Substitutions in a minibinder against an archaeal MetE domain

The surface covered by this 71-residue minibinder had two main parts: a largely hydrophobic helix face and, beside it, the edge of a beta strand. The target was a cobalamin-independent methionine synthase MetE C-terminal/archaeal domain-containing protein from a Candidatus Bathyarchaeota archaeon. All structures and effects on binding here were computational predictions, not measurements.

Target sequence: MPCLHLHSTSDGLFWNVEPLRLIESHVDDPLYRLAETKKLLEEHDKVLKASICRTDFDLLVRERLKTEKPGASEAEISERVGEAWKAIKAGRLEPSTFLEPVELLLKRLKKVIERFGPERVPFAGPECGLRAFPTYGVAIECLRRVARTCKMV

Starting binder sequence: VRRRRREDLELIYQLIEKIAKELGFDPDDVILVIPNSDIDELIKPWLKKNPKPSPKDVIDYMYFHFRVPKN

The two are predicted to dock like this:
Amino acid sequence: MPCLHLHSTSDGLFWNVEPLRLIESHVDDPLYRLAETKKLLEEHDKVLKASICRTDFDLLVRERLKTEKPGASEAEISERVGEAWKAIKAGRLEPSTFLEPVELLLKRLKKVIERFGPERVPFAGPECGLRAFPTYGVAIECLRRVARTCKMV
Amino acid sequence: VRRRRREDLELIYQLIEKIAKELGFDPDDVILVIPNSDIDELIKPWLKKNPKPSPKDVIDYMYFHFRVPKN
């Protein structure tokens, strides 16, 4: 099935591409929140793939550290990100601990399905490719969490 | 007439099938999405650089979508 990764709902060119049936974007993109998206899907007979987990591993580490230390400067956060990467490479820190939990993925998926209906949300997956993950094992765990989430909805 | 090499695509689908089975999903419930894809730019150039791709190589290059049950 041909698929297009959209970054905006406002570009009429993308919505008028007849062979493209599956539309997707990044986690929390306005595509998944706007009422106009539902109208466009119906008018152009398209469906959504729900992006339910982030795949930018550096961002995942950074956001976790910001949550642990609210108010830390960007310089402090960047230093701690570097420390986390060193620990991961040394085997002292399990990188899958920075993956988003299934509970969050499920919340995102249910929200998209509730907004657009199950007929318009036939697929779910990571927001992007998995190249940014530090190991194959972390990438597989990301996919395993997506698969588990799809079985729970 | 230039034709798509089915053998190159067959290798990639076999790898996707293997990965789907490792995850406990029916291979028919997983689809491939190629970033910036069009039919003439399928994975041929990438396979020429890596003619025997591993599951890691596939995961790094391809997007994976999982079917959401309709009930």
């Amino acid at each position: 099935m041909p698929c297009l990764h959209l970054h905006s709902t406002s570009d009429g060119l993308f919505w008028n591409v007849e062979p493209l049936r599956l539309i997707e974007s990044h986690v929390d993109d306005p595509l998944y929140r706007l009422a106009e998206t539902k109208k466009l899907l119906e008018e152009h007979d398209k469906v959504l793939k729900a992006s339910i987990c982030r795949t930018d591993f550096d961002l995942l580490v950074r956001e976790r550290l910001k949550t642990e230390k609210p108010g830390a400067s960007e310089a402090e956060i960047s230093e701690r990100v570097g420390e986390a990467w060193k620990a991961i490479k040394a085997g002292r820190l399990e990188p899958s601990t920075f993956l988003e939990p299934v509970e969050l993925l499920l919340k995102r998926l249910k929200k998209v399905i509730e907004r657009f209906g199950p007929e318009r949300v036939p697929f779910a997956g990571p927001e992007c490719g998995l190249r940014a993950f530090p190991t194959y094992g972390v990438a597989i765990e990301c996919l395993r969490r997506v698969a588990r989430t799809c079985k729970m909805v | 007439v230039r034709r798509r090499r089915r053998e190159d695509l067959e290798l990639i689908y076999q790898l996707i099938e293997k990965i789907a089975k490792e995850l406990g999903f029916d291979p028919d419930d997983v689809i491939l999405v190629i970033p910036n894809s069009d039919i003439d730019e399928l994975i041929k150039p990438w396979l020429k650089k890596n003619p025997k791709p591993s599951p890691k190589d596939v995961i790094d290059y391809m997007y994976f979508h999982f079917r959401v049950p309709k009930n």

The binder's first and third helices lay against the target helix bearing Y136, I140 and L143, while its second strand paired with the target backbone at P122 and A124. Each step was made on, and compared with, the best design so far, called the reference.

The first step combined L23R, Y61L and R67V. Binder L23 had packed against target I140, L143 and R144, Y61 had grazed target R131, and R67 had rested on target F123. The variant was predicted to be affinity-reducing. No reliable pose emerged. Arginine may have suited the hydrophobic patch and neighbouring R144 poorly, though its effect was not isolated.

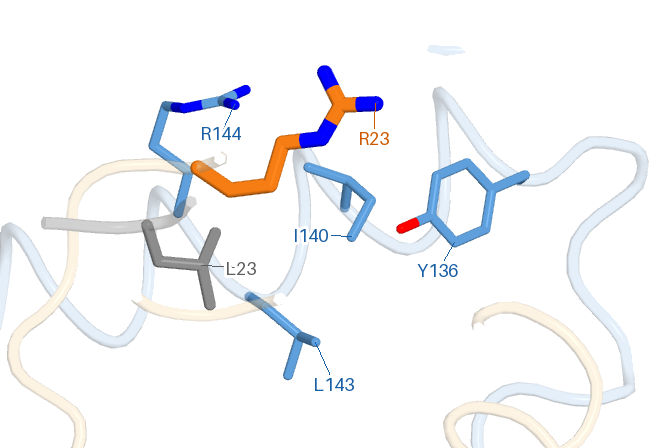
L23R laid onto the earlier pose near target I140, L143 and R144, with the old side chain gray, the new one orange and target residues blue. Dashes in these pictures mark polar contacts in a single prediction; the description keeps to bonds found in a majority of the models.

Next came P55E, D60E and V68A. Binder P55 had touched target Y136, D60 had touched target R131, and V68 had sat among target L109, P122, F123 and A124. Per the model, the set probably lowered affinity sharply. The binder could not be placed with confidence. Alanine might have left a cavity where valine had been.

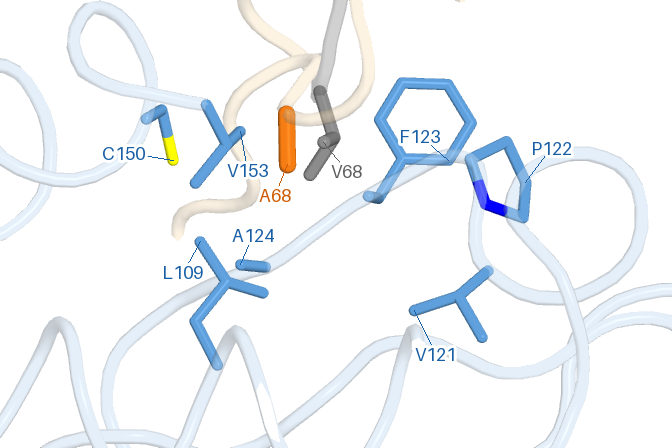
V68A with target L109, P122, F123 and A124.

H65Y and F66N altered the second strand. Binder H65 had contacted target K49 and F123, while F66 had paired with the backbone of target A124 and packed against L143, V146 and A147. The modelled interface was far worse than that of the reference. The pose became uncertain, plausibly because a small polar asparagine could not replace a ring among hydrophobic residues.

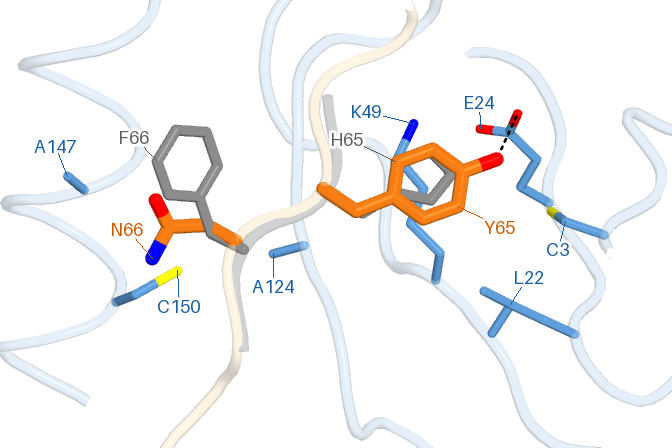
F66N and H65Y with target E24, K49, A124 and A147.

L23F, F25D and I59M followed. Binder L23 and I59 had shared target I140 and L143, with I59 also reaching L130 and Y136, and F25 had covered target A147 and K151. Afterward, the binder showed a predicted loss in affinity. With no dependable pose, crowding by the new phenylalanine and a poorly placed charge remained only possibilities.

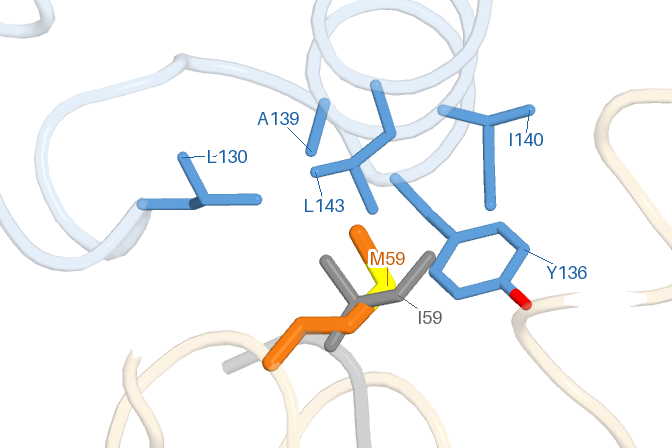
I59M with target L130, Y136, I140 and L143.

The fifth step made I31L, F64L and R67H. Binder I31 and R67 had both leaned on target F123, and F64 on target L143. With these introduced, binding was expected to weaken. The model settled on no pose, leaving no contacts to explain the loss.

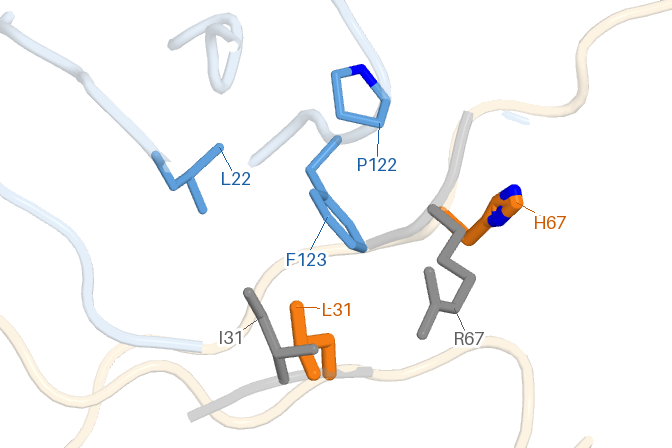
R67H and I31L with target L22, P122 and F123.

F25Q, Y63I and R67Y exchanged binder residues that had touched, respectively, target A147 and K151, the target loop at C128 and G129, and target F123. Introducing them greatly decreased computed affinity. The placement was unreliable, and no single substitution could be blamed.

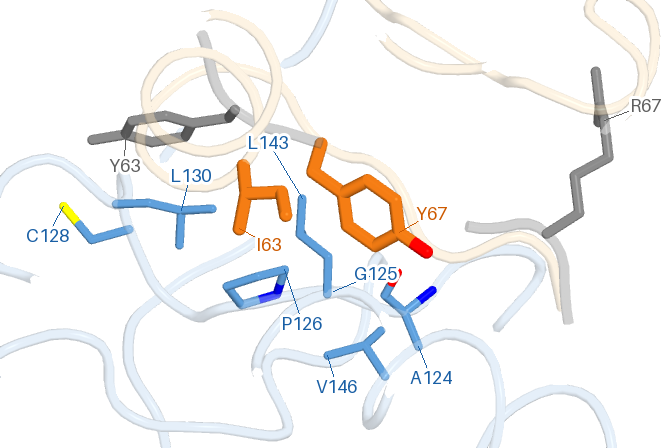
R67Y and Y63I laid onto the earlier pose near target A124, P126, C128 and L130.

The same three positions, with the same starting contacts, then received F25M, Y63K and R67H. This variant was predicted to be affinity-neutral. Binder K63 formed a salt bridge with target E24 but sat near the like charge of target K49. M25 kept only target A147, and H67 brushed target P122, F123 and C150. Gains and losses may have cancelled, so the reference stood.

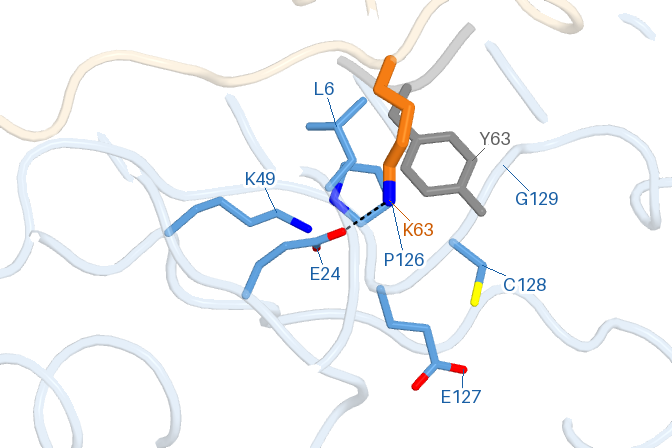
Y63K with target E24, K49 and C128.

R67T and P69L came next, where binder R67 had met target F123 and P69 had met target C150. The model suggested that the pair lowered affinity steeply. It gave no trustworthy pose, so the cause stayed open.

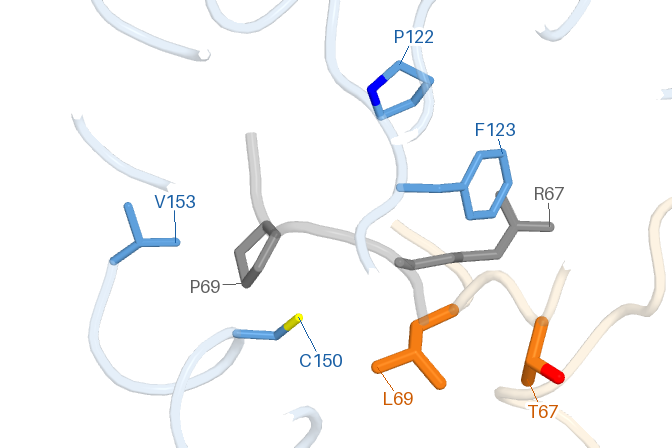
R67T and P69L laid onto the earlier pose near target P122, F123 and C150.

L23I was tried alone, at the binder leucine lying on target I140, L143 and R144. The modelled interface was far better than that of the reference, and the variant took its place. Isoleucine touched the same residues. Binder E22 gained packing on target Y136 and I140 and a backbone hydrogen bond to R144, while binder I59 lost target L130 and I140. Branching nearer the backbone may have seated the helix better, though the contacts hardly explained so large a gain.

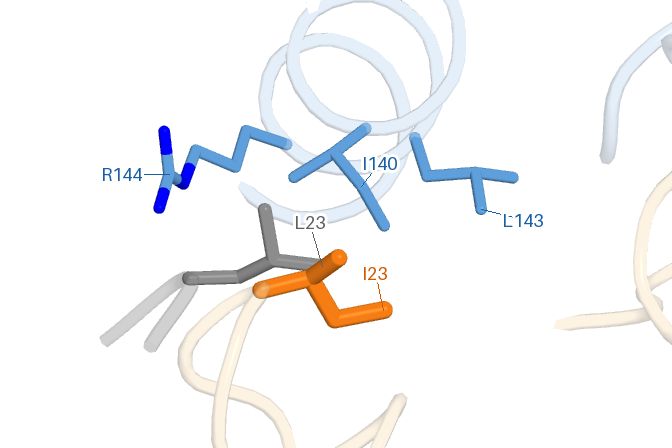
L23I with target I140, L143 and R144.

The tenth step combined E22L, I23Y and I31V. Binder E22 had hydrogen-bonded to target Y136 and R144, I23 had filled the adjoining patch, and I31 had touched target F123. The binder then showed a large predicted loss in affinity. No firm pose remained. Leucine offered no side-chain hydrogen bond, and tyrosine may have been too bulky.

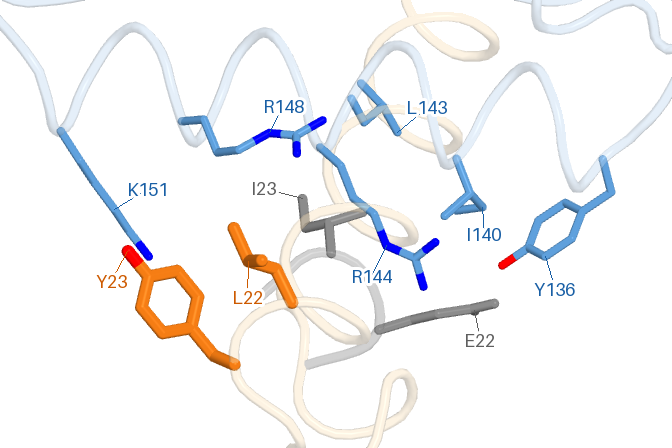
I23Y and E22L laid onto the earlier pose near target Y136, I140, L143 and R144.

I31E and P69K replaced binder residues that had packed on target F123 and C150, respectively. Binding was expected to improve, and both were carried forward. E31 kept F123 and added a hydrogen bond to the backbone of target M1, K69 found no steady partner, and binder H65 gained target C3. The new bond may have helped, as may removing a proline from a strand.

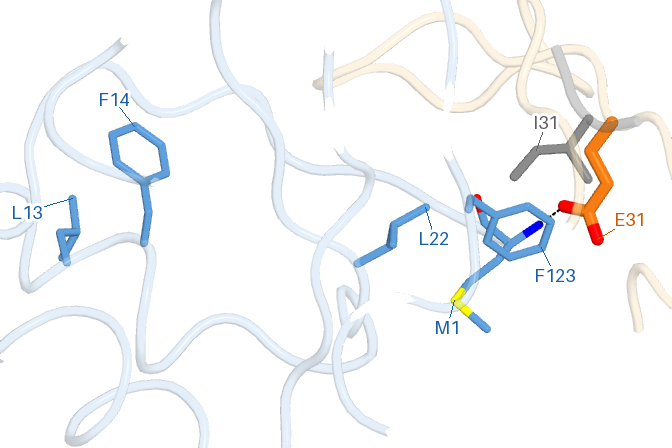
I31E with target M1, L22 and F123.

K70V changed a binder loop residue that had no steady target contact. Introducing it decreased computed affinity by a wide margin. The pose shifted: V70 paired with the backbone of target P122 and packed on F123 and A124, while binder V68 paired with A124. Binder E31 and N36 lost their hydrogen bonds to target M1 and C3. Valine, which favors strands, apparently encouraged a different strand alignment at the expense of other contacts.

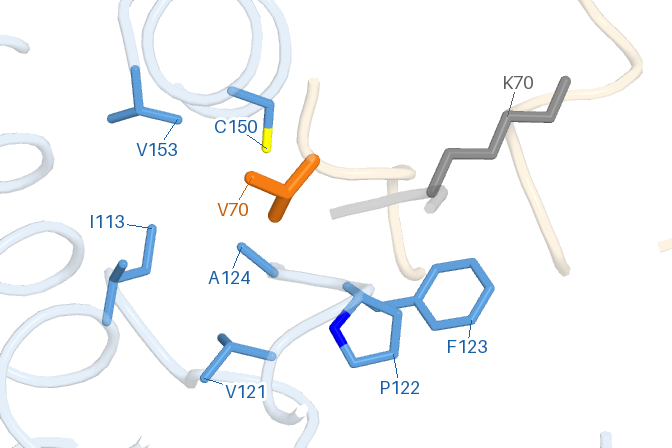
K70V, with the old binder laid onto the new pose, near target P122, F123 and A124.

F25T removed the binder ring spanning target A147, C150 and K151. The substitution was predicted to be affinity-neutral and was not kept. Threonine retained only A147, but binder F66 picked up target C150 and I59 regained packing on target L130 and I140. Such adjustments may have made the ring dispensable.

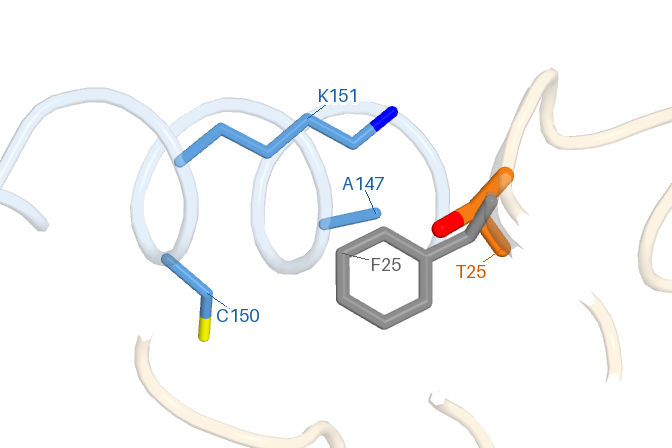
F25T with target A147, C150 and K151.

E22D shortened the binder glutamate that had engaged target Y136, I140 and R144. Per the model, it probably lowered affinity. Aspartate kept all those contacts, and only the packing of binder F25 on target C150 disappeared. The contacts explained little, although a shorter reach might have strained the hydrogen bond to Y136.

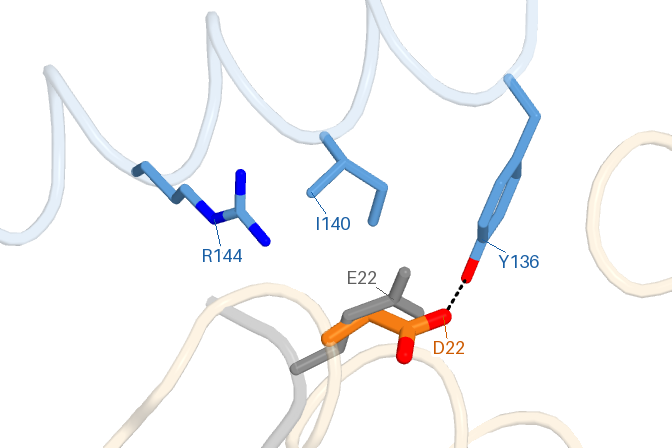
E22D with target Y136, I140 and R144.

D60A, M62P and R67L came together. Binder D60 had packed on target R131, M62 had skimmed target G129, and R67 had lain on target F123. The modelled interface was better than that of the reference, so all three were adopted. A60 scarcely reached R131, which P62 now covered, and L67 contacted target L22 and K49 as well as F123. Binder E31 lost its bond to target M1. Leucine plausibly suited this mostly nonpolar spot and avoided a positive charge near K49, but the credit could not be divided.

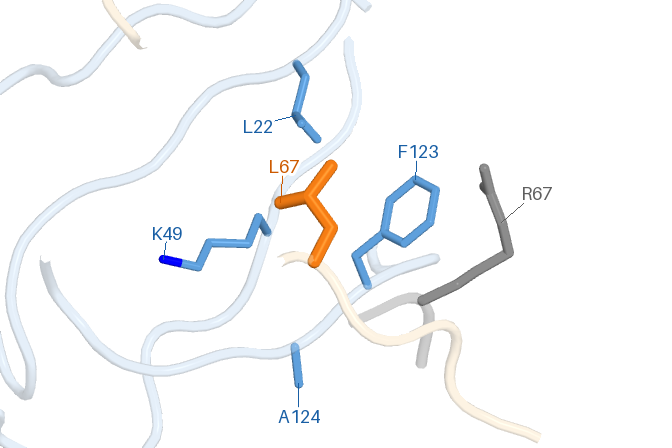
R67L, with the old binder laid onto the new pose, near target L22, K49 and F123.

The sixteenth step made E10D, E22D and P55L. Binder E10 had no steady target partner, E22 still engaged target Y136, I140 and R144, and P55 rested on Y136. The binder showed a predicted loss in affinity. D10 made no lasting contact and L55 kept Y136, while D22 held its hydrogen bonds but lost its packing. The shorter acid was the likeliest cause, given its earlier result alone.

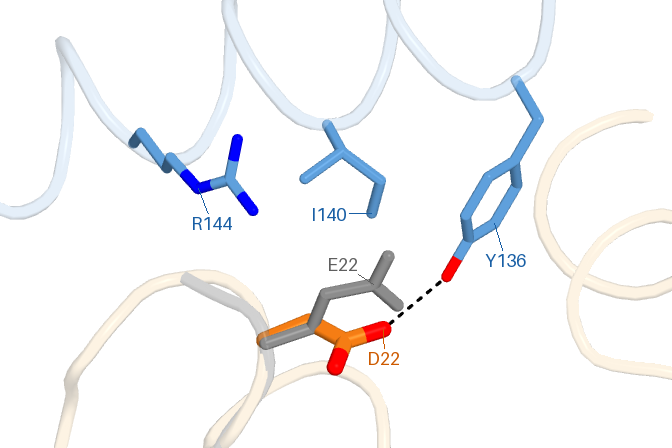
E22D with target Y136, I140 and R144.

E22D was then paired with P35S, where the binder glutamate had those same partners and the proline had packed on target C3. Binding was expected to weaken. D22 kept its contacts, but S35 only grazed target C3, L4 and H5. Binder G24 lost its backbone hydrogen bond to target K151, and F25 and K70 lost target C150. The aspartate may again have contributed, leaving the serine's share unknown.

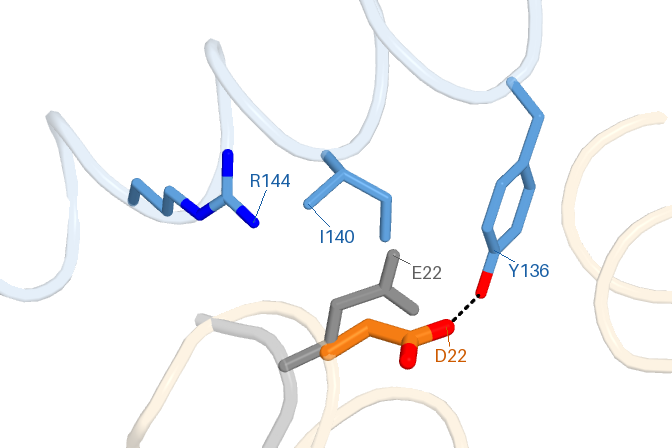
E22D beside target Y136, I140 and R144.

H65Q replaced a binder histidine that had hydrogen-bonded to target E24 and packed on C128. Introducing it left computed affinity about unchanged, and histidine stayed. Glutamine kept C128 and bonded to target K49 instead, seemingly an even trade.

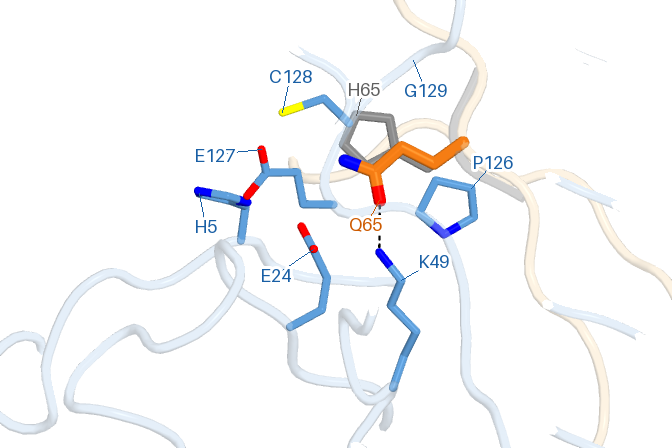
H65Q with target E24, K49 and C128.

I23T, P55L and K69M followed. Binder I23 had covered target I140, L143, R144 and A147, P55 had touched target Y136, and K69 had come to rest on target F123. The variant was predicted to be strongly affinity-reducing. It had no convincing pose. Threonine kept the branching but was smaller and polar, a plausible though unisolated cause.

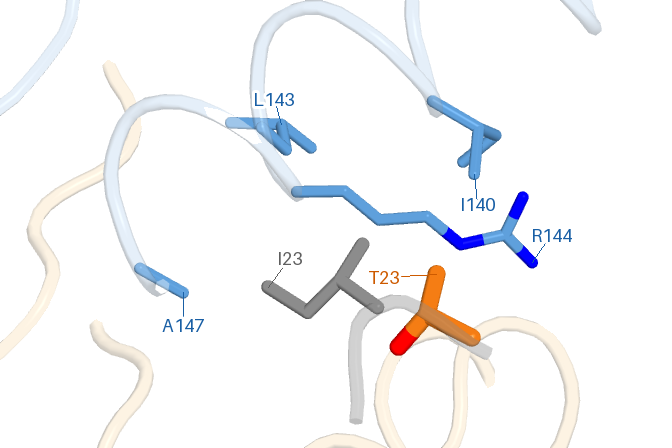
I23T with target I140, L143, R144 and A147.

The best design overall carried L23I, I31E, D60A, M62P, R67L and P69K. Its interface was confidently modelled and predicted to be far better than the starting one.

Final binder sequence: VRRRRREDLELIYQLIEKIAKEIGFDPDDVELVIPNSDIDELIKPWLKKNPKPSPKDVIAYPYFHFLVKKN

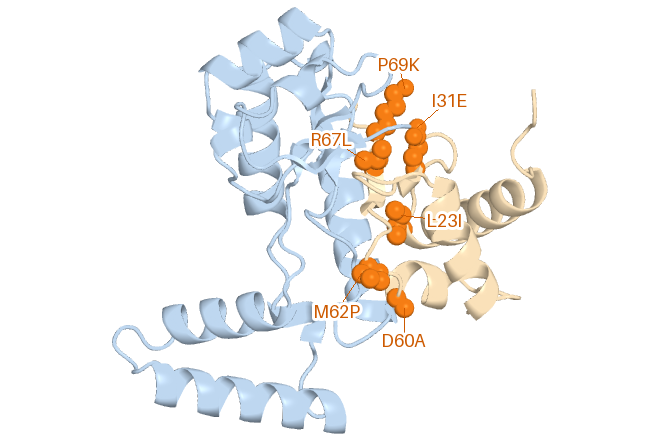
The final complex, with the target pale blue, the binder pale orange and side chains differing from the start as orange spheres.

On the target helix, the predictions favored isoleucine at binder position 23 against I140 and L143, and glutamate rather than aspartate at 22 beside Y136. Hydrophobic I59 and F66 completed that face. Along the target strand, they favored a design with valine at 68, leucine at 67 and lysine at 70, which ended up contacting target I113, P118, V121, C150 and V153. E31 with K69, and A60 with P62 and L67, were supported only as groups. Binder position 25 tolerated threonine, and 65 accepted either of two hydrogen-bonding side chains. The predictions argued against valine at 70 and, less firmly because other substitutions came along, against charged, polar or aromatic residues at 23 and smaller side chains at 66 and 68.